# Shaping a minibinder against a protein adenylyltransferase

The target is a protein adenylyltransferase from Gammaproteobacteria, or possibly one domain of it.

Target sequence: MASNLIEYAEPPYDLQYLKSIHAQLFGDLYDWAGKLRQIDISKGDTRFCNFSRIEIETNKLLKPLQEKKYFQGLAPQQLIPQLADLYCELNVIHPFREGNGRTQRIFFEHLIAHCGYGIDWSRIDSQQQWIQANIEGFYGNLNPLIKIFEICFIQNT

Its site includes a loop bearing Asp45, Arg47 and Asn50, helical residues such as Arg53, Asp85 and Glu89, and the stretch from Gly137 to Gly140.

The starting binder has 68 residues: EVEVRPVRRRALLPPEEIARAPTVDVSELSPRARPGTIVYISPDGRYVDVLVDVDPSGRFVYVVRIKI

All substitutions are in the binder, and each variant is built on and compared with the current lead. Every structure and binding outcome here comes from computation rather than measurement.

## R8L

Binder Arg8, on the first strand, forms salt bridges with target Asp85 and Glu89, packs against Val92 and Phe138, and hydrogen-bonds to the Gly137 and Phe138 backbone. Can leucine stand in? Predicted binding is reduced, and no reliable pose emerges. Leucine offers neither charge nor side-chain hydrogen bonds, which probably explains the loss.

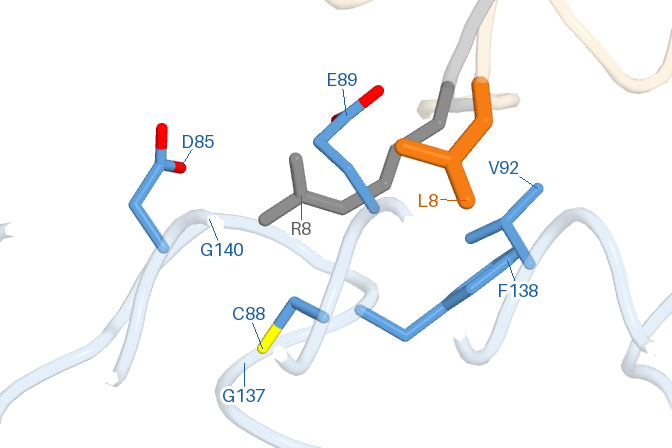
R8L overlaid on the earlier pose, with the old side chain gray, the new one orange and target residues, including Asp85 and Glu89, blue. Throughout, dashed lines are the polar contacts of just the one model drawn; only those that persist from model to model count as bonds in the text.

## R9Q

Does loop residue Arg9 need its salt bridge with target Glu57? With glutamine there, predicted binding is unchanged. Gln9 finds no lasting partner and binder Arg8 loses its bridge to target Asp85, so neither pairing seems indispensable here.

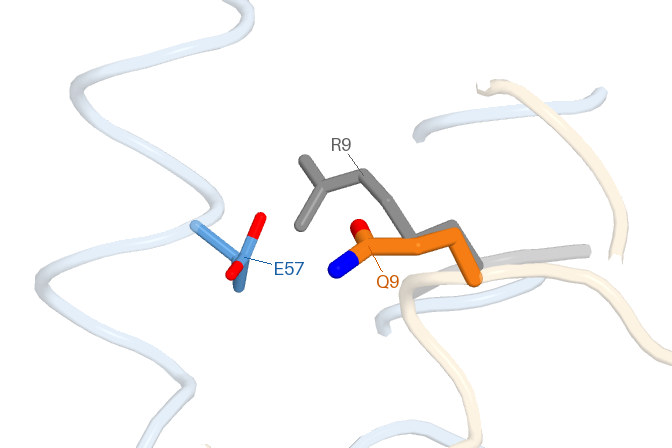
R9Q with target Glu57.

## R65N

Arg65, on the fourth strand, lies near the similarly charged target Arg47. What does neutral asparagine do? Computed binding stays about level. Asn65 makes no persistent contact, suggesting that the repulsion costs little.

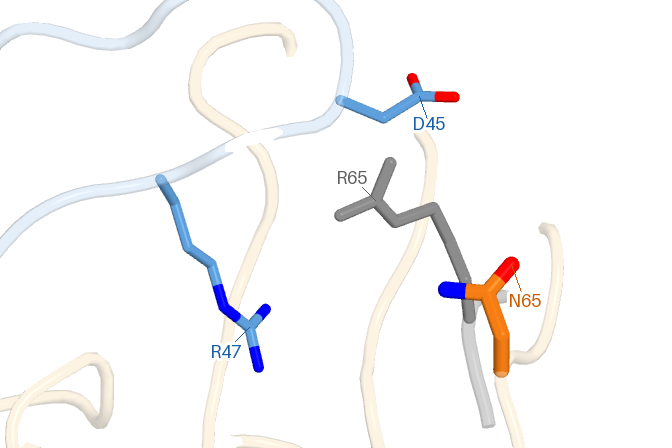
R65N with target Asp45 and Arg47.

## R5Y, R9Y, R10F and A11F

Arg5 has no steady partner. Arg9 pairs with target Glu57, Arg10 bridges Glu57 and Glu89 while resting on Leu61 and Ile93, and Ala11 touches target Arg47. What if all become aromatic? The set is expected to hurt, and its pose is uncertain. Crowding or lost charge pairs could be responsible.

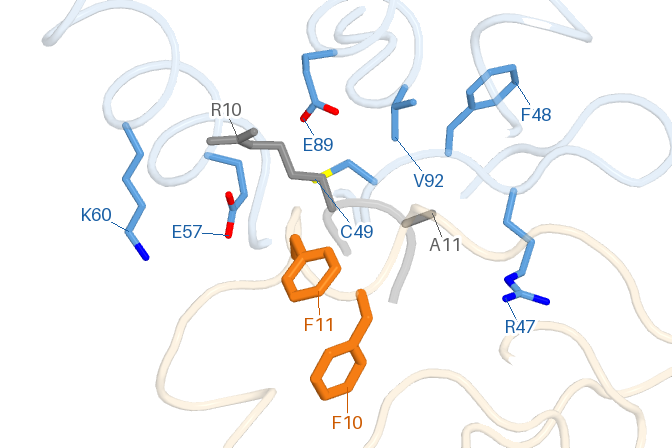
R10F and A11F overlaid on the earlier pose, near target Arg47, Glu57 and Glu89.

## V7R, R8H, P15R and R65K

Val7 grazes target Arg47, Arg8 pairs with target Asp85 and Glu89, Pro15 rests on target Arg53, and Arg65 sits near Arg47. How does this rearrangement of charge fare? Computed binding goes down, with no dependable pose. Short, mostly neutral histidine may fail to replace Arg8, though its effect is not isolated.

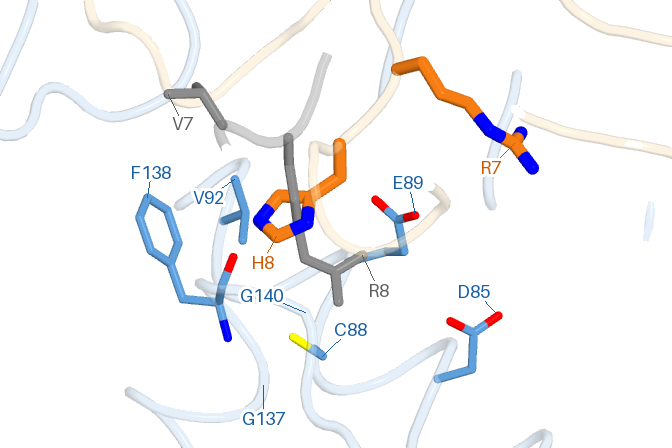
R8H and V7R, with target Asp85, Glu89 and Phe138.

## R9I, P15A, E16Q and Y40F

Arg9 pairs with target Glu57, Pro15 and Tyr40 lie against target Arg53 and Arg47 respectively, and Glu16 has no regular contact. Are these replacements tolerated? They are expected to reduce affinity, and the model cannot place the binder confidently. Losing proline's rigidity or tyrosine's hydroxyl might contribute.

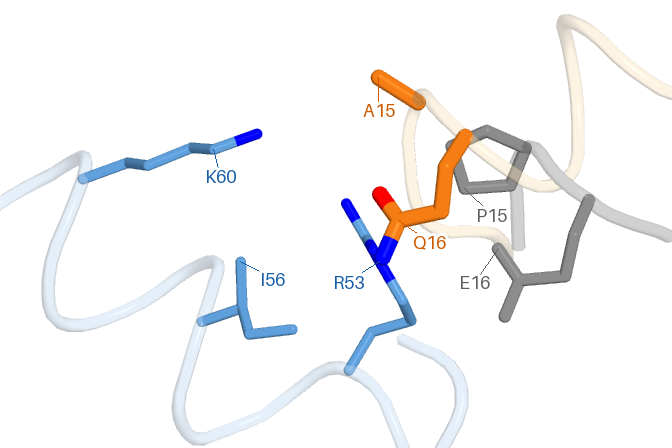
P15A and E16Q overlaid on the earlier pose, near target Arg53 and Lys60.

## R65P

What happens when Arg65, beside target Arg47, becomes proline? Predicted binding is improved, and this variant becomes the current lead. Pro65 has no stable contact, but binder Arg8 now packs against target Cys88, while binder Arg5 approaches target Arg47. Asparagine also removed the charge without a predicted benefit, so a backbone effect is more plausible than relief of repulsion alone.

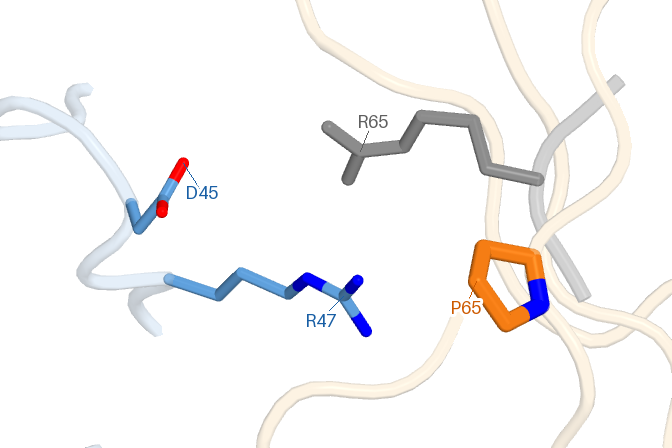
R65P with target Asp45 and Arg47.

## V4I, V7I, R10A and P65R

Val4 and Pro65 have no steady partners, Val7 now rests on target Phe138, and Arg10 spans target Glu57, Leu61, Glu89 and Ile93. What comes of enlarging both valines, trimming Arg10 and restoring Arg65? Computed binding goes up, and all four substitutions enter the current lead.

Ile7 packs against target Phe138 and Tyr139, Arg65 hydrogen-bonds to Tyr139, Ala10 only brushes the surface, and Ile4 stays unengaged. Binder Tyr40 gains hydrogen bonds to the backbone of target Asp45 and Arg47, while binder Ala11 and Asp49 lose contact with Arg47. The binder may be settling into a better fit, but no single substitution can take the credit.

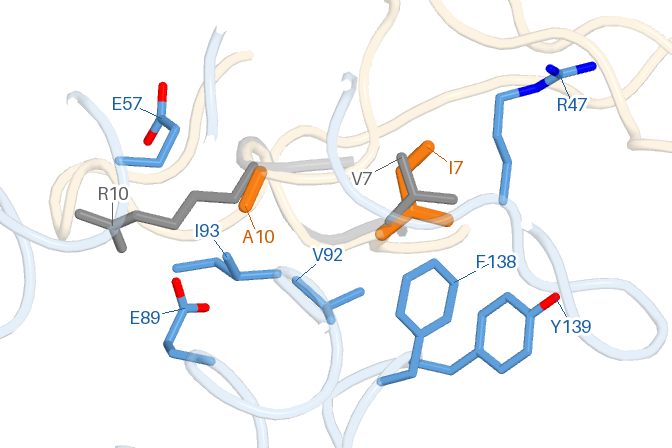
R10A and V7I, with target Glu57, Glu89, Phe138 and Tyr139.

## A11F

Ala11 now nestles against target Phe138. How does a ring fare there? Predicted binding is greatly reduced, and no trustworthy pose remains. The space probably suits only a small side chain.

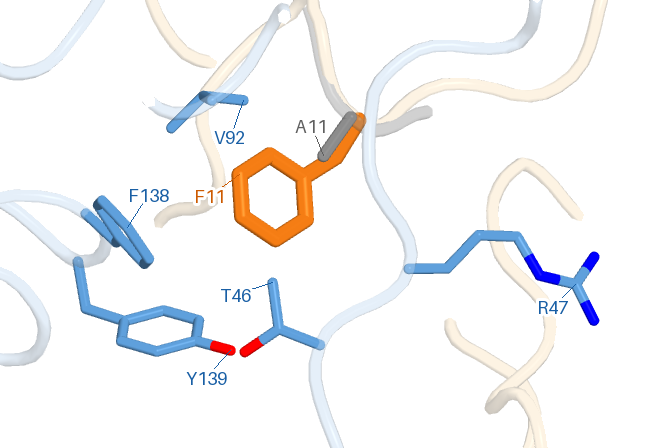
A11F with target Arg47, Val92 and Phe138.

## R8N

Arg8 bridges target Asp85 and Glu89, packs on Cys88, Val92 and Phe138, and hydrogen-bonds to the Gly137 backbone. Is polar asparagine enough? Computed binding drops sharply, leaving the pose unresolved. Polarity apparently cannot replace arginine's reach and charge.

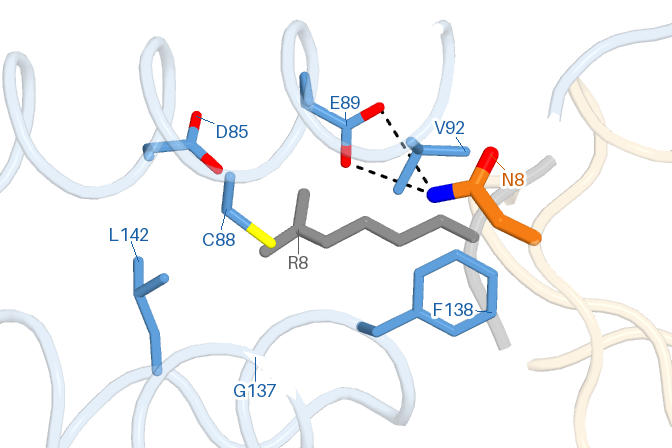
R8N with target Asp85, Glu89 and Gly137.

## P14R

Loop residue Pro14 touches target Asn50. What would arginine do? It is expected to reduce affinity. Arg14 keeps that contact, but binder Pro15 leaves target Arg53, perhaps because the first proline helped position the second.

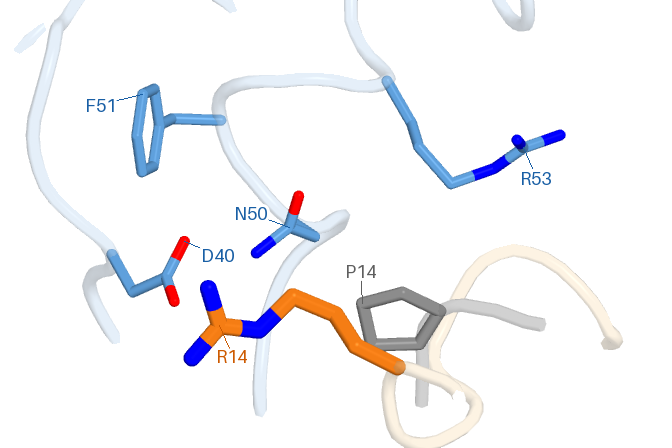
P14R with target Asn50 and Arg53.

## P6D, P43R, F60W and R65S

Pro6 skims target Phe138 to Gly140, and Pro43 fits against target Ser42, Asp45 and Arg47. Phe60 covers target Gly140, and Arg65 bonds to Tyr139. Can these change together? The combination is expected to hurt badly, and its placement is unreliable. Arginine beside target Arg47 and the removal of the Tyr139 bond are both possible causes.

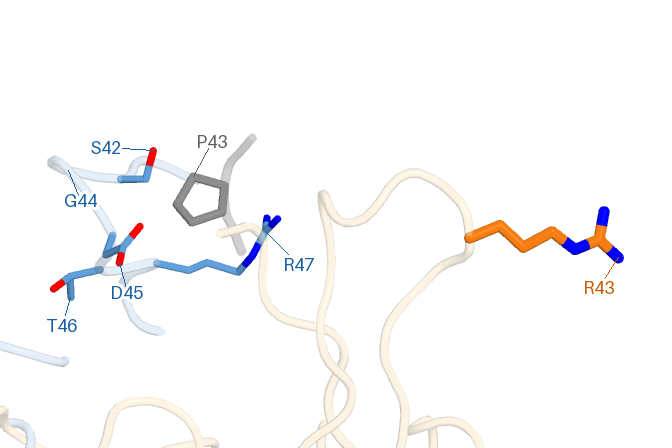
P43R overlaid on the earlier pose, near target Ser42, Asp45 and Arg47.

## I7V, R9P, A33G and I41T

Ile7 contacts target Phe138 and Tyr139, while Arg9 pairs with target Glu57 near the positive Arg53 and Lys60. Ala33 has no steady contact, and Ile41's backbone bonds to target Arg47. What follows from changing all four? Computed binding falls steeply, without a credible pose. Proline may distort the loop just after binder Arg8, but the causes cannot be separated.

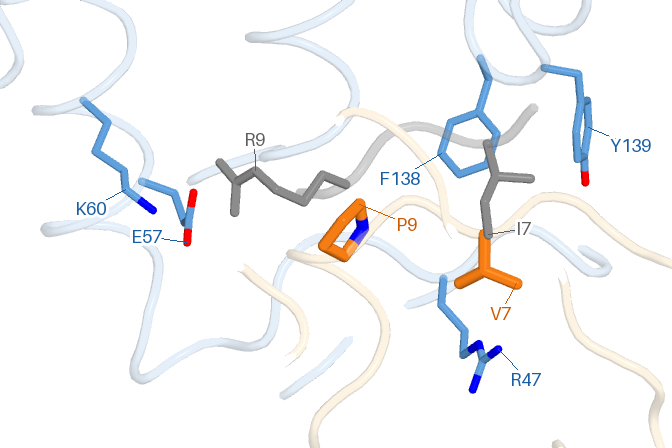
R9P and I7V, with target Glu57, Phe138 and Tyr139.

## I7S, A11G, P43M and R59K

Ile7 and Ala11 meet target Phe138, Pro43 lies along the target's Arg47 loop, and Arg59 bridges target Asp85 and rests on Glu89. How do the replacements perform? Predicted binding is much reduced, and the binding mode is unclear. Thinner packing around Phe138 and floppier binder loops may both matter.

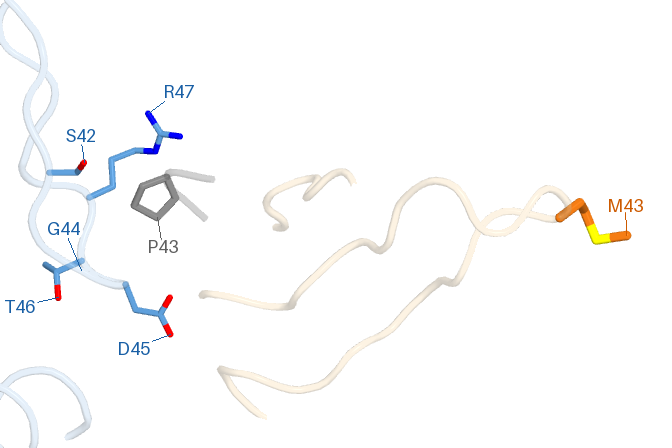
P43M overlaid on the earlier pose, near target Ser42, Asp45 and Arg47.

## R65Y

Arg65 hydrogen-bonds to target Tyr139. Could tyrosine serve instead? It is expected to reduce affinity substantially, and no convincing pose appears. Since asparagine and proline were tolerated earlier, either the ring fits poorly or arginine matters more in the present arrangement.

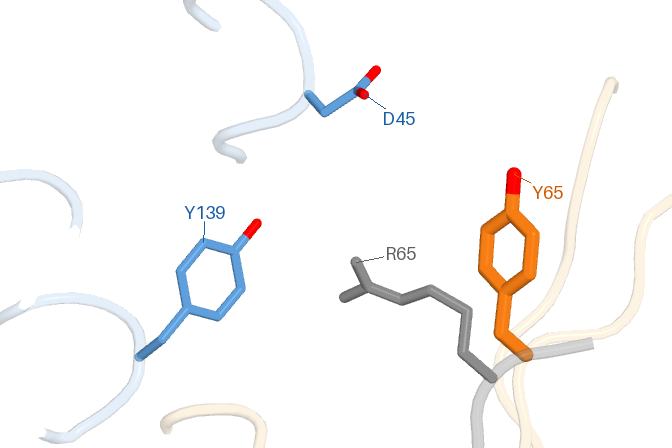
R65Y with target Asp45 and Tyr139.

## R8L in the Ile7, Ala10 background

Arg8 still pairs with target Asp85 and Glu89. What does leucine do in this setting? Computed binding goes far down, and the pose is again uncertain. With binder Arg10 gone, the interface may depend even more on Arg8.

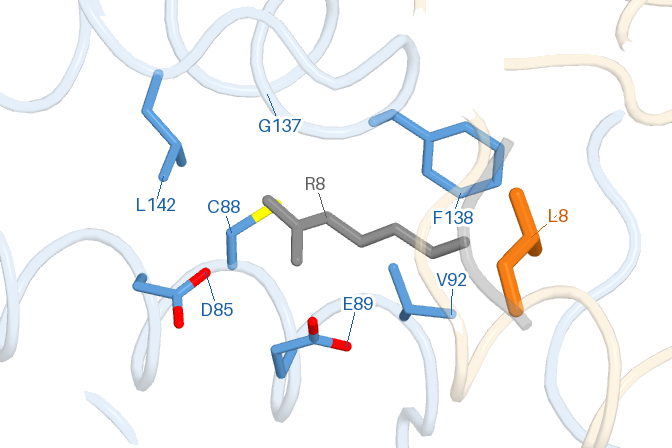
R8L with target Asp85, Cys88, Glu89 and Phe138.

## R5F

Arg5, on the first strand, makes only glancing contact with target Tyr139. What about phenylalanine? The substitution is expected to enhance affinity, and it joins the current lead. Phe5 packs against Tyr139, and binder Arg8 gains a backbone-to-backbone hydrogen bond with target Phe138, although binder Arg9 loses its bridge to target Glu57. Contact between the aromatic rings likely steadies the strand.

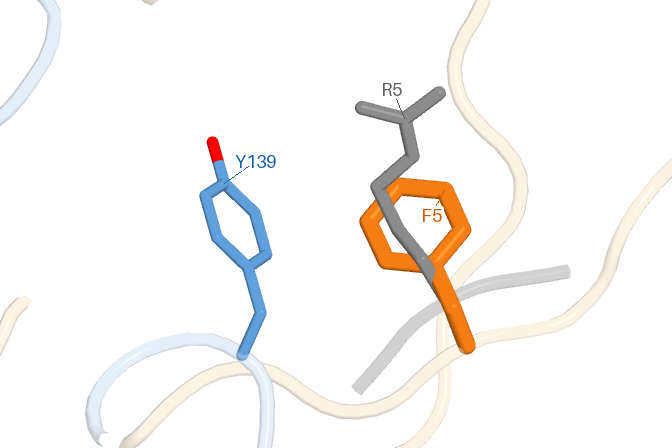
R5F with target Tyr139.

## A11N, I41T, S42Y and F60H

Ala11 touches target Phe138, the backbones of binder Ile41 and Ser42 bond to target Arg47, and Phe60 covers target Gly140. What is the effect of changing them together? Predicted binding is severely reduced, with no well-defined pose. Asparagine could crowd position 11, though the other substitutions may contribute.

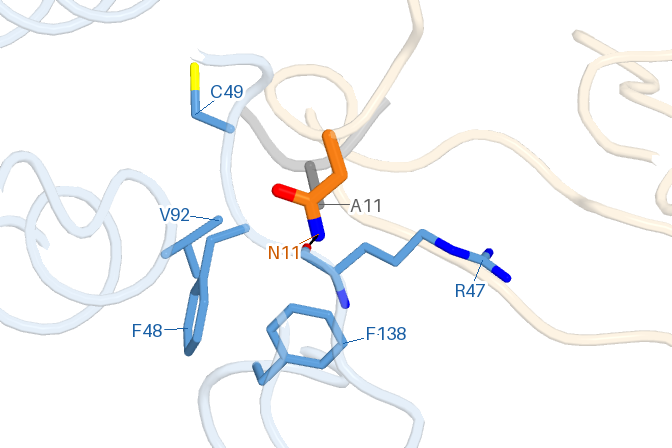
A11N with target Arg47, Val92 and Phe138.

## R8M, A11V, Y47K and F60Y

Arg8 engages the target's acidic pair, Ala11 meets target Phe138, binder Tyr47 brushes target Asp45 and Tyr139, and Phe60 rests on target Gly140. How does this set compare? Computed binding falls heavily, and the pose is in doubt. Uncharged Met8 and bulkier Val11 both echo earlier predicted losses, but neither is tested alone.

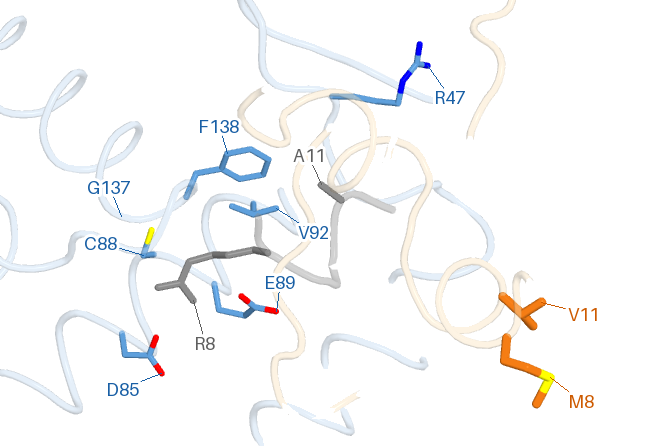
R8M and A11V overlaid on the earlier pose, near target Asp85, Glu89 and Phe138.

## What this target wants from a binder

The best design overall carries V4I, R5F, V7I and R10A. Its predicted binding is greatly improved over the start, and its interface is modelled with confidence.

Final sequence: EVEIFPIRRAALLPPEEIARAPTVDVSELSPRARPGTIVYISPDGRYVDVLVDVDPSGRFVYVVRIKI

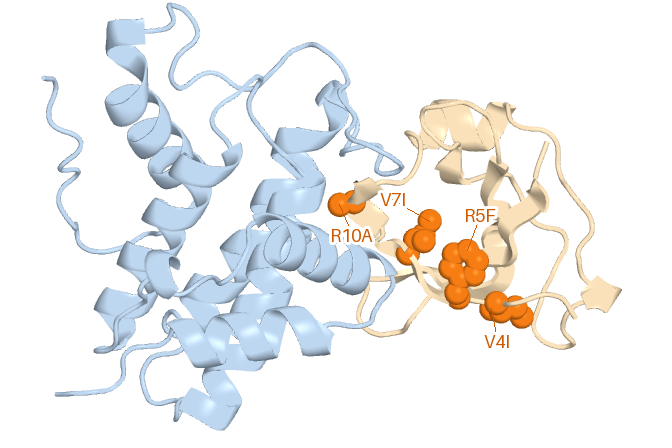
The final complex, with the target pale blue, the binder pale orange and side chains that differ from the start as orange spheres.

The predictions favor arginine at binder position 8, long and positive enough to pair with target Asp85 and Glu89, with binder Arg59 also bridging Asp85. They favor hydrophobic cover for target Phe138 and Tyr139, supplied by binder Phe5, Ile7 and a small Ala11. In the final arrangement, binder Arg65 adds a hydrogen bond to Tyr139.

Binder residues 40 to 43 hold the target's Arg47 loop through backbone-directed hydrogen bonds and packing, and binder Phe60 covers target Gly140, though these positions were only changed in groups. Binder Pro14 appears to keep Pro15 against target Arg53. Salt bridges from binder positions 9 and 10 seem dispensable.

The predictions argue against replacing Arg8, adding bulk at position 11, putting arginine at 14, or putting tyrosine at 65.